The target is a DUF6916 domain-containing protein from Sphingomonas, or possibly one domain of it: MTALRFSHFIAGTVYTVSSGDQAWPLALDKVQPLSDSGREGGSFRLEFLGPADPVLPQATYSFSNSDATQDIFIVPVGREGGGIRYEAVFY

The starting design is a minibinder of 90 residues: LPLKLLIDEEDKIIYIVDKKGKGGFIKLYLDENGEVLAAYEDEAIINMVKKDMKKDSEKVLKVFVELASKYFSEEEVEKFKEKFIEILSQ

The two are predicted to dock like this:
Amino acid sequence: MTALRFSHFIAGTVYTVSSGDQAWPLALDKVQPLSDSGREGGSFRLEFLGPADPVLPQATYSFSNSDATQDIFIVPVGREGGGIRYEAVFY
Amino acid sequence: LPLKLLIDEEDKIIYIVDKKGKGGFIKLYLDENGEVLAAYEDEAIINMVKKDMKKDSEKVLKVFVELASKYFSEEEVEKFKEKFIEILSQ
């Protein structure tokens, strides 16, 4: 699948997020369509919750579960509820 | 060089992005008190927008207002614009 759509992502899904030999669980909390003018499949954002430590720096990570693996660029946007919230914006 | 905005009208967010970028953004949102806050400022995006403002600030601001006005009131757009200018002056 070359152009991911927001319907590919289901809130509640827990991903294994990895870089090199390290991996962390991030739970998909929110899938939100955005205004758009040009992306095949539409623009949208994802919000993930991850562990309080470490804070994953802004970068592209491999997101995997039993069904799929994809590279997603995420940004740590804040702390909440004993964890870190990350956003990915597809555009 | 058109400014690229993505809008979440429901949550009252403007994302400023670089179509050629890796996925970074500036995130501006209108809070419950009617004030605009900058929740995230990607350095690469800030630098890109600063370059565009240096070339033609009137055009950049005109495009910002035109795009935001599709989703927000004139008063709200002015608050977003003020914050946009503020973060670029740092």

The site lies largely on the target's β-strands, which present a charged group (K30, R45, E47, E87) and a hydrophobic one (F73, V75, V77, V89). Target loops add L34, S35, S37 and Q58, and the chain ends at Y91.

The binder's first strand meets target L34 through L6 and forms a backbone hydrogen bond with target S35 through I7. Binder D8 and D11 make salt bridges to target R45, and D11 also reaches target K30. On the second strand, binder Y15 hydrogen-bonds to target R45 and E87. All structures and effects described here are computed predictions, judged at the interface, and none is measured. Each mutant is built on and compared with the current lead, initially the starting design.

We begin with F25→Q in the binder's third strand, where the phenylalanine rests on target V75 and V89. The mutant ranks worse. Glutamine still reaches V89 but loses V75, and several contacts shift elsewhere. A polar amide is probably a poorer cover for these valines than a broad aromatic ring.

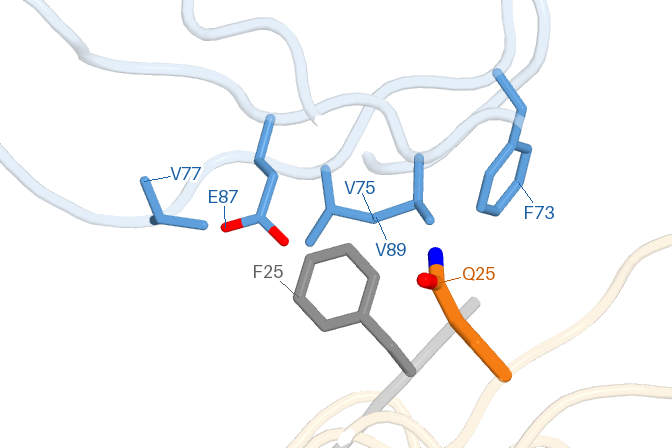
F25→Q, with the old side chain in gray, the new one in orange, and target F73, V75, V77, E87 and V89 in blue. Each close-up shows one of several predicted models, with close polar atoms joined by dashes; the description keeps to bonds found in a majority of the models.

K22→R alters a binder loop lysine that lies against target F73. The substitution is predicted to be harmless, though it brings no gain. Arginine leaves F73 and only grazes target Y91, which suggests that this packing is dispensable when a long, positive side chain remains.

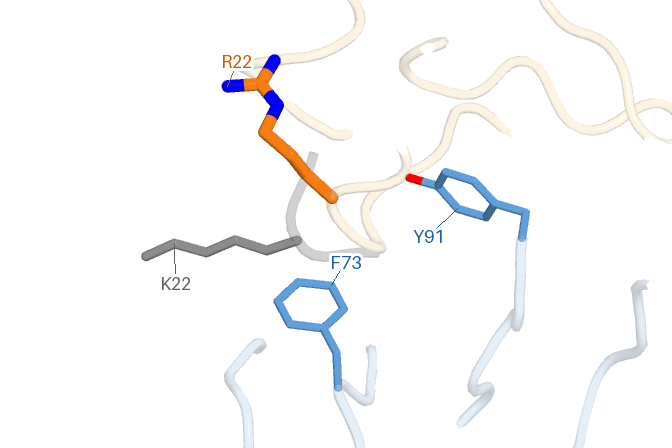
K22→R beside target F73 and Y91.

In the binder's second helix, Y71→H replaces a tyrosine that touches target S35. The ranking hardly moves. The smaller ring nearly loses S35, while binder K4 and L6 pick up contacts with target S37 and S43, respectively. These small changes may offset one another.

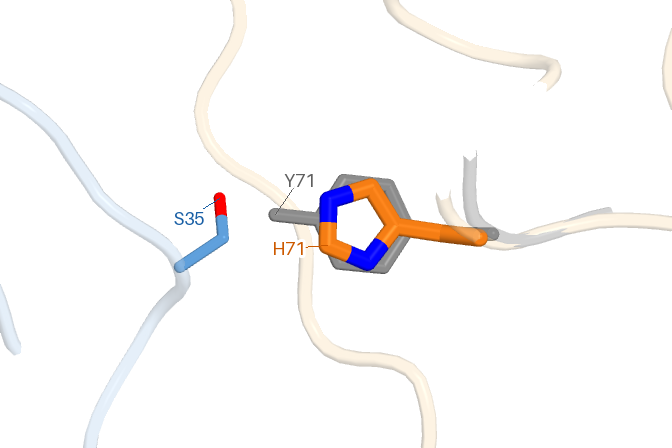
Y71→H with target S35.

V17→P falls in the binder's second strand, at a valine in contact with target Y91. By the score, the mutant is inferior. Proline also touches Y91, but binder I7 stops packing against target S35. The likely cost is in the backbone, since proline lacks an amide hydrogen and tends to distort a strand.

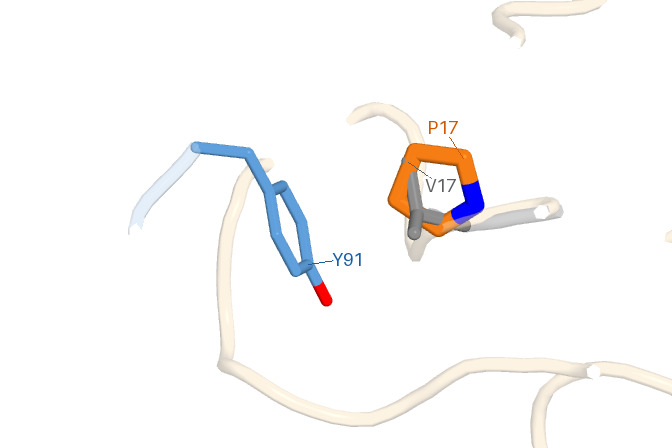
V17→P with target Y91.

Binder K4, in the first strand, only brushes target S37, and K4→F puts an aromatic ring there. This mutant ranks level with the current lead. The ring settles against S37 and binder K19 hydrogen-bonds to that serine's backbone, but binder E10 loses its bond to target Q32 and binder K27 its packing on target E87. Gains and losses appear to cancel.

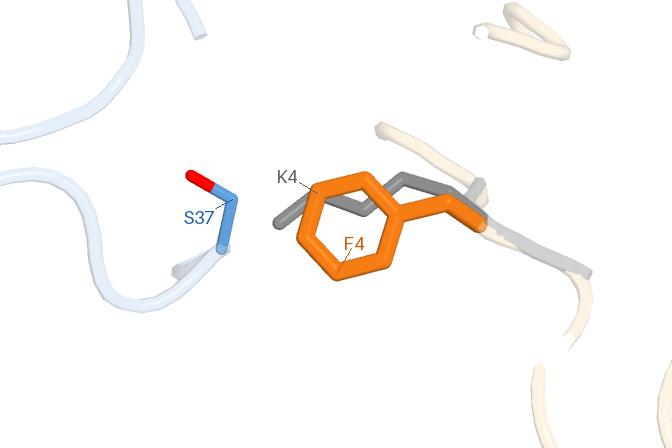
K4→F with target S37.

D18→A changes a second-strand residue of the binder whose backbone hydrogen-bonds to target Y91. The substitution is predicted to be harmful. The binder shifts on the target, its positions 18 and 23 lose their bonds to Y91, and its F25 moves from target V75 toward Y91. Alanine has the same backbone atoms, so the aspartate side chain may help hold them in place.

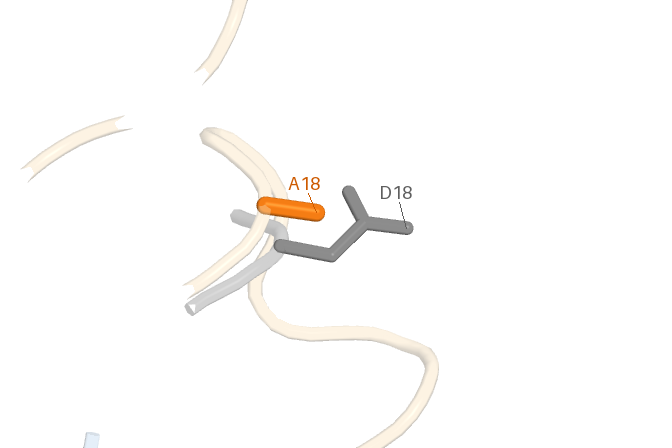
D18→A, with the old binder laid onto the new pose and no target residue near enough to draw.

L6→W enlarges the first-strand leucine that sits against target L34 and Y91. The mutant ranks far worse. No reliable bound arrangement is predicted, so there are no new contacts to interpret. Plausibly the indole is too large for the space that leucine fills, right beside the backbone pairing with target S35.

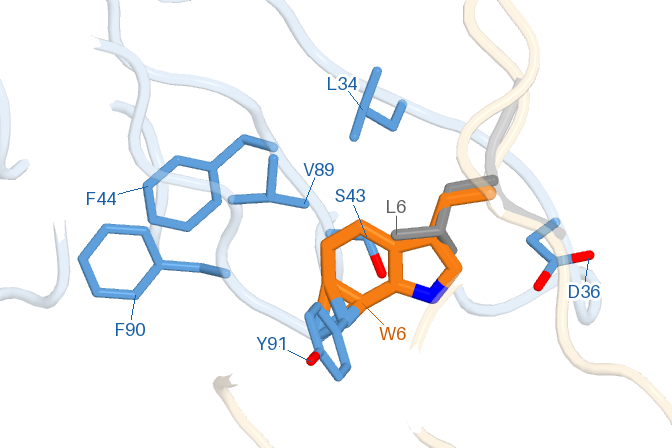
L6→W among target L34, D36, S43, F44, V89, F90 and Y91.

G23→M adds a side chain to a binder loop glycine whose backbone bonds to target Y91. The result is inferior by the score. Methionine keeps that bond and reaches target F73, but binder F25 loses target V75 and binder D42 loses target Q58. Making room for a side chain here seems to disturb other parts of the interface.

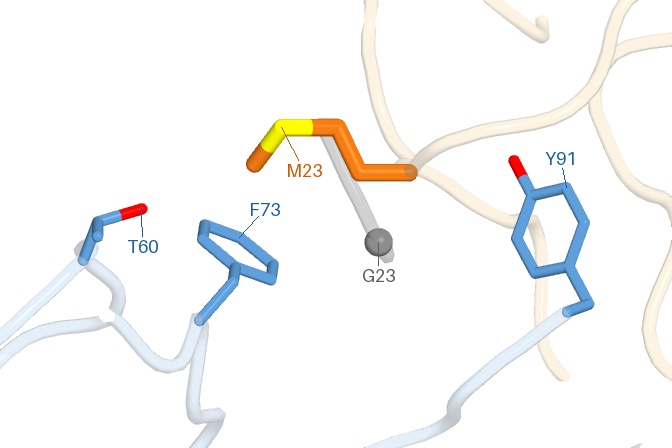
G23→M with target T60, F73 and Y91.

A44→E introduces an acid in the binder's first helix, where alanine has no lasting contact with the target. The predicted effect is neutral. Glutamate finds no steady partner either, and a new contact between binder L6 and target S43 makes no evident difference.

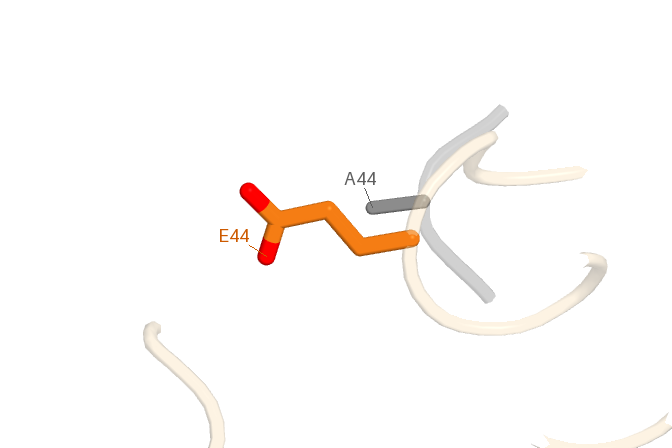
A44→E, with no target residue close enough to show.

K4→L returns to the binder lysine that skims target S37. This mutant ranks better and becomes the current lead, so L4 is carried forward. Leucine packs against both S37 and target Y91, with no other contact changing. Phenylalanine at this position reached only S37 and cost contacts elsewhere, so the benefit probably depends on leucine's shape as well as its hydrophobicity.

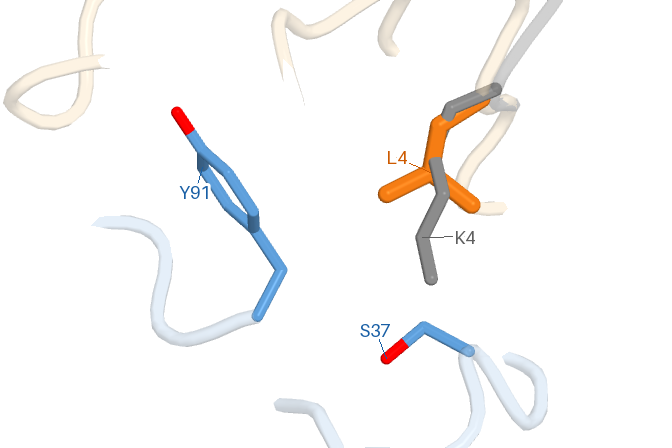
K4→L with target S37 and Y91.

D42→S shortens a binder loop aspartate that hydrogen-bonds to target Q58. The substitution is predicted to be very harmful, and the binder can no longer be placed with confidence. Serine can form hydrogen bonds too, but it may lack the reach or the charge that this position needs.

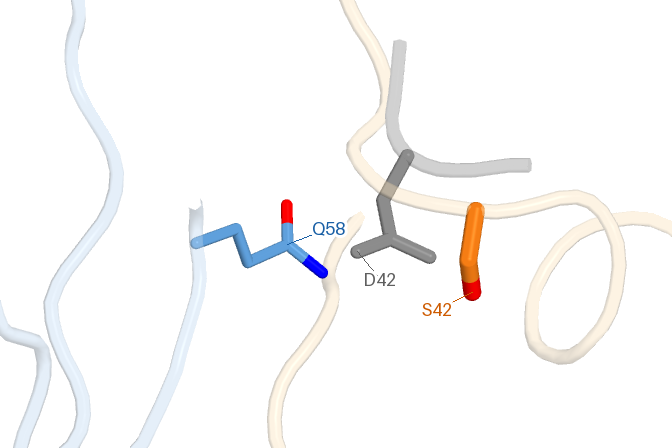
D42→S with target Q58.

In the binder's third strand, K27→Y replaces the lysine that forms a salt bridge with target E87. The mutant is far inferior by the score, with no trustworthy model of the complex. Tyrosine cannot balance the glutamate's charge, and its rigid ring may also crowd the area where binder Y15 meets E87.

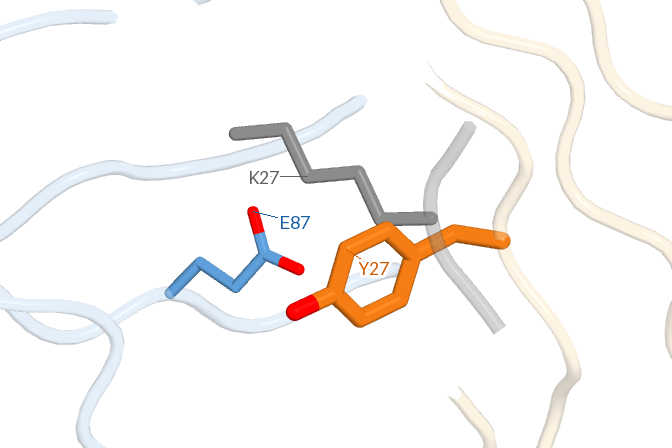
K27→Y with target E87.

K22→H tries a ring in place of the binder lysine lying on target F73. It ranks worse than the current lead. Histidine retains F73, while binder E10 loses its bond to target Q32 and binder F25 loses contact with target E87. Recall that arginine gave up F73 at no cost. Length or positive charge may therefore matter more here than touching the phenylalanine.

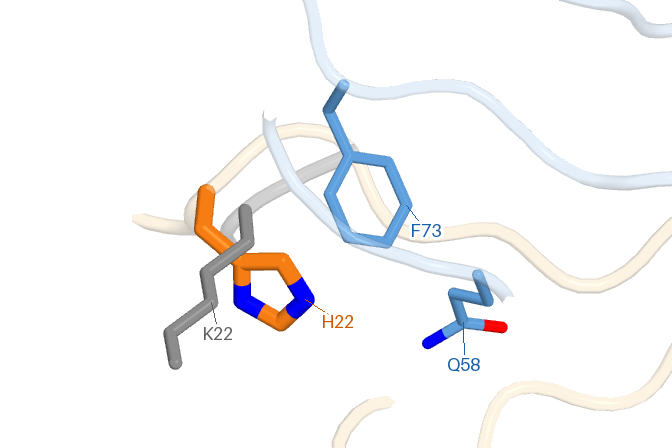
K22→H with target Q58 and F73.

G23→Q places a polar side chain on the binder glycine that bonds through its backbone to target Y91. The predicted harm is large. Glutamine keeps the backbone bond, touches target F73 and hydrogen-bonds to target T60, while binder K22 leaves F73 and binder F25 leaves target E87. Methionine and glutamine both add local contacts yet rank lower, suggesting that the loop needs glycine's small size or backbone freedom.

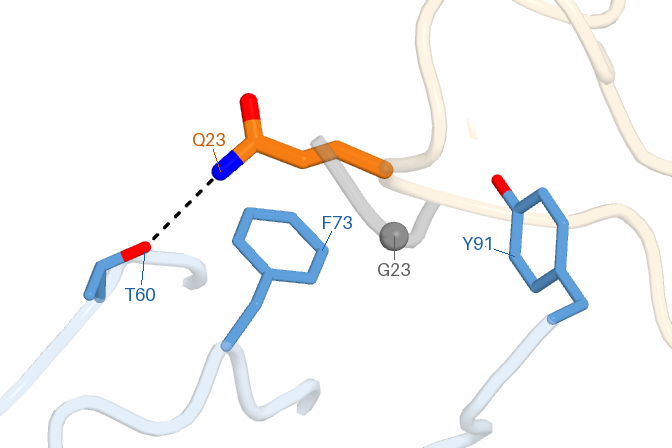
G23→Q with target T60, F73 and Y91.

D42→L exchanges the binder's aspartate partner of target Q58 for a nonpolar side chain of similar shape. The mutant ranks far worse, and its position on the target is uncertain. Leucine's side chain cannot hydrogen-bond. Together with the serine result, this points to a need for the carboxylate, whether to engage Q58 or to organize the binder's own loop.

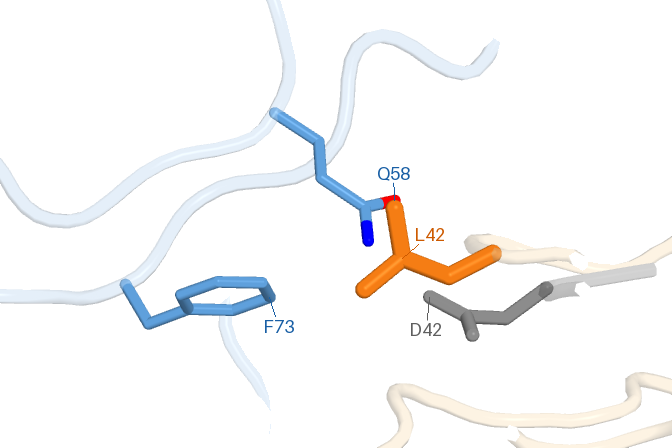
D42→L laid onto the earlier design's pose, with target Q58 and F73.

F25→T substitutes a small, branched residue for the binder ring, which in the current lead covers target V75, E87 and V89. By the score it is much inferior. The binder shifts, threonine touches target Y91 instead, and binder E10, D18 and K22 lose contacts. Threonine generally suits a strand, so, as with glutamine, the missing hydrophobic surface is the likely cause.

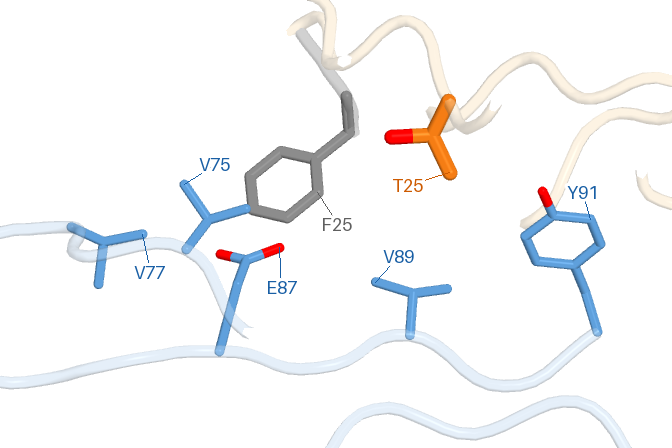
F25→T with target V75, V77, E87, V89 and Y91.

E10→Q removes the charge from a binder loop glutamate that hydrogen-bonds to target Q32. The ranking is essentially unchanged, and the current lead stays. Glutamine makes only glancing contact with Q32, so this hydrogen bond probably contributes little.

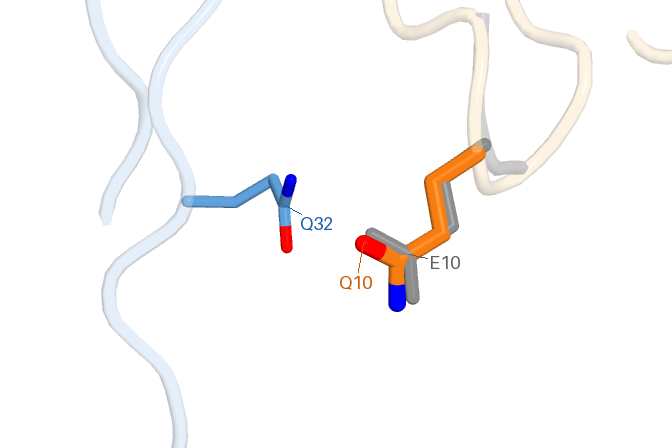
E10→Q with target Q32.

K54→E reverses a charge in the binder's first helix, at a position with no stable target contact. The substitution is predicted to be helpful and joins L4 in the current lead. The glutamate makes no steady contact either, although the backbone of binder G21 gains a hydrogen bond to target Y91. An indirect effect on the loop or on overall charge is possible, but the contacts do not establish a cause.

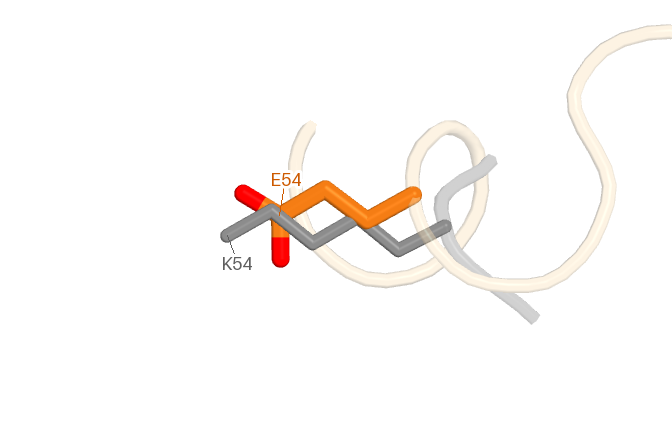
K54→E, with no target residue within drawing range.

P2→R changes a loop proline near the binder's N-terminus that likewise has no steady partner on the target. The mutant ranks better and becomes the current lead. Arginine forms no lasting contact, and the only difference at the interface is that binder D11 comes near the like-charged target E47. The contacts do not explain this gain.

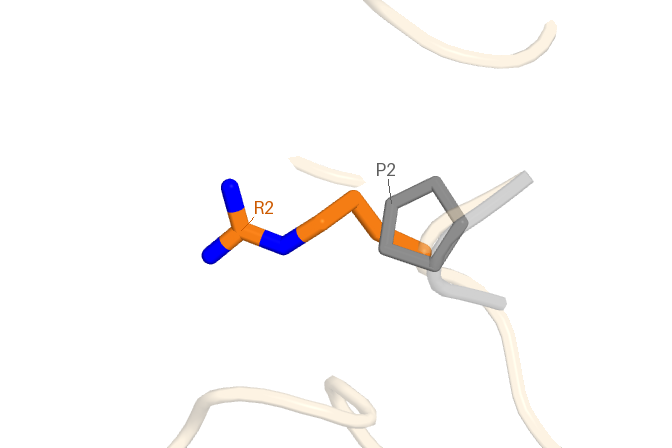
P2→R, with no target residue near enough to draw.

The best design overall is K4→L/K54→E/P2→R, which ranks far better than the start and has a confidently predicted interface: LRLLLLIDEEDKIIYIVDKKGKGGFIKLYLDENGEVLAAYEDEAIINMVKKDMEKDSEKVLKVFVELASKYFSEEEVEKFKEKFIEILSQ

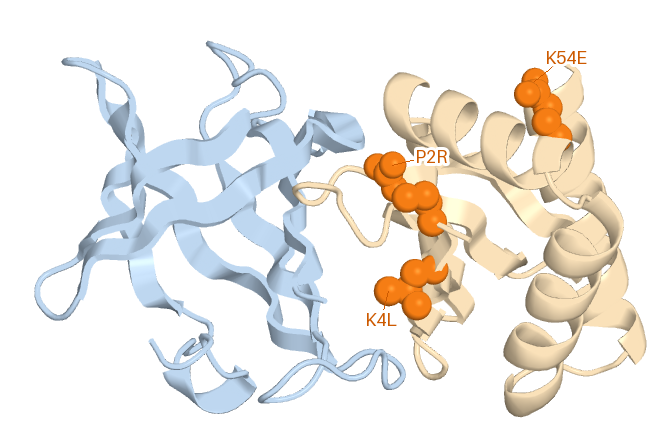
The whole final complex, with the target in pale blue, the binder in pale orange and the side chains of K4→L/K54→E/P2→R as orange spheres.

For this target, the predictions favor a binder sheet with closely fitted nonpolar side chains. Binder L4, L6 and V17 gather around target Y91, L6 also meets target L34, and a large ring at binder position 25 covers target V75, V77 and V89. Backbone hydrogen bonds run from binder I7 to target S35 and from binder D18 and G21 to target Y91. Around these, the preferred binder residues are aspartate at 18, glycine at 23, and lysine or arginine at 22.

Among polar contacts, the strongest support is for binder K27 opposite target E87 and binder D42 opposite target Q58. Binder D8, D11, Y15 and Y40 also stay in the modelled interface, but no substitution tests them. Binder positions 10, 44 and 71 tolerate the changes tried, and R2 and E54 are favored without direct contact. In the binder, the predictions argue against tryptophan at 6, proline at 17, alanine at 18, histidine at 22, long side chains at 23, smaller polar residues at 25, and giving up the charged residue at 27 or 42.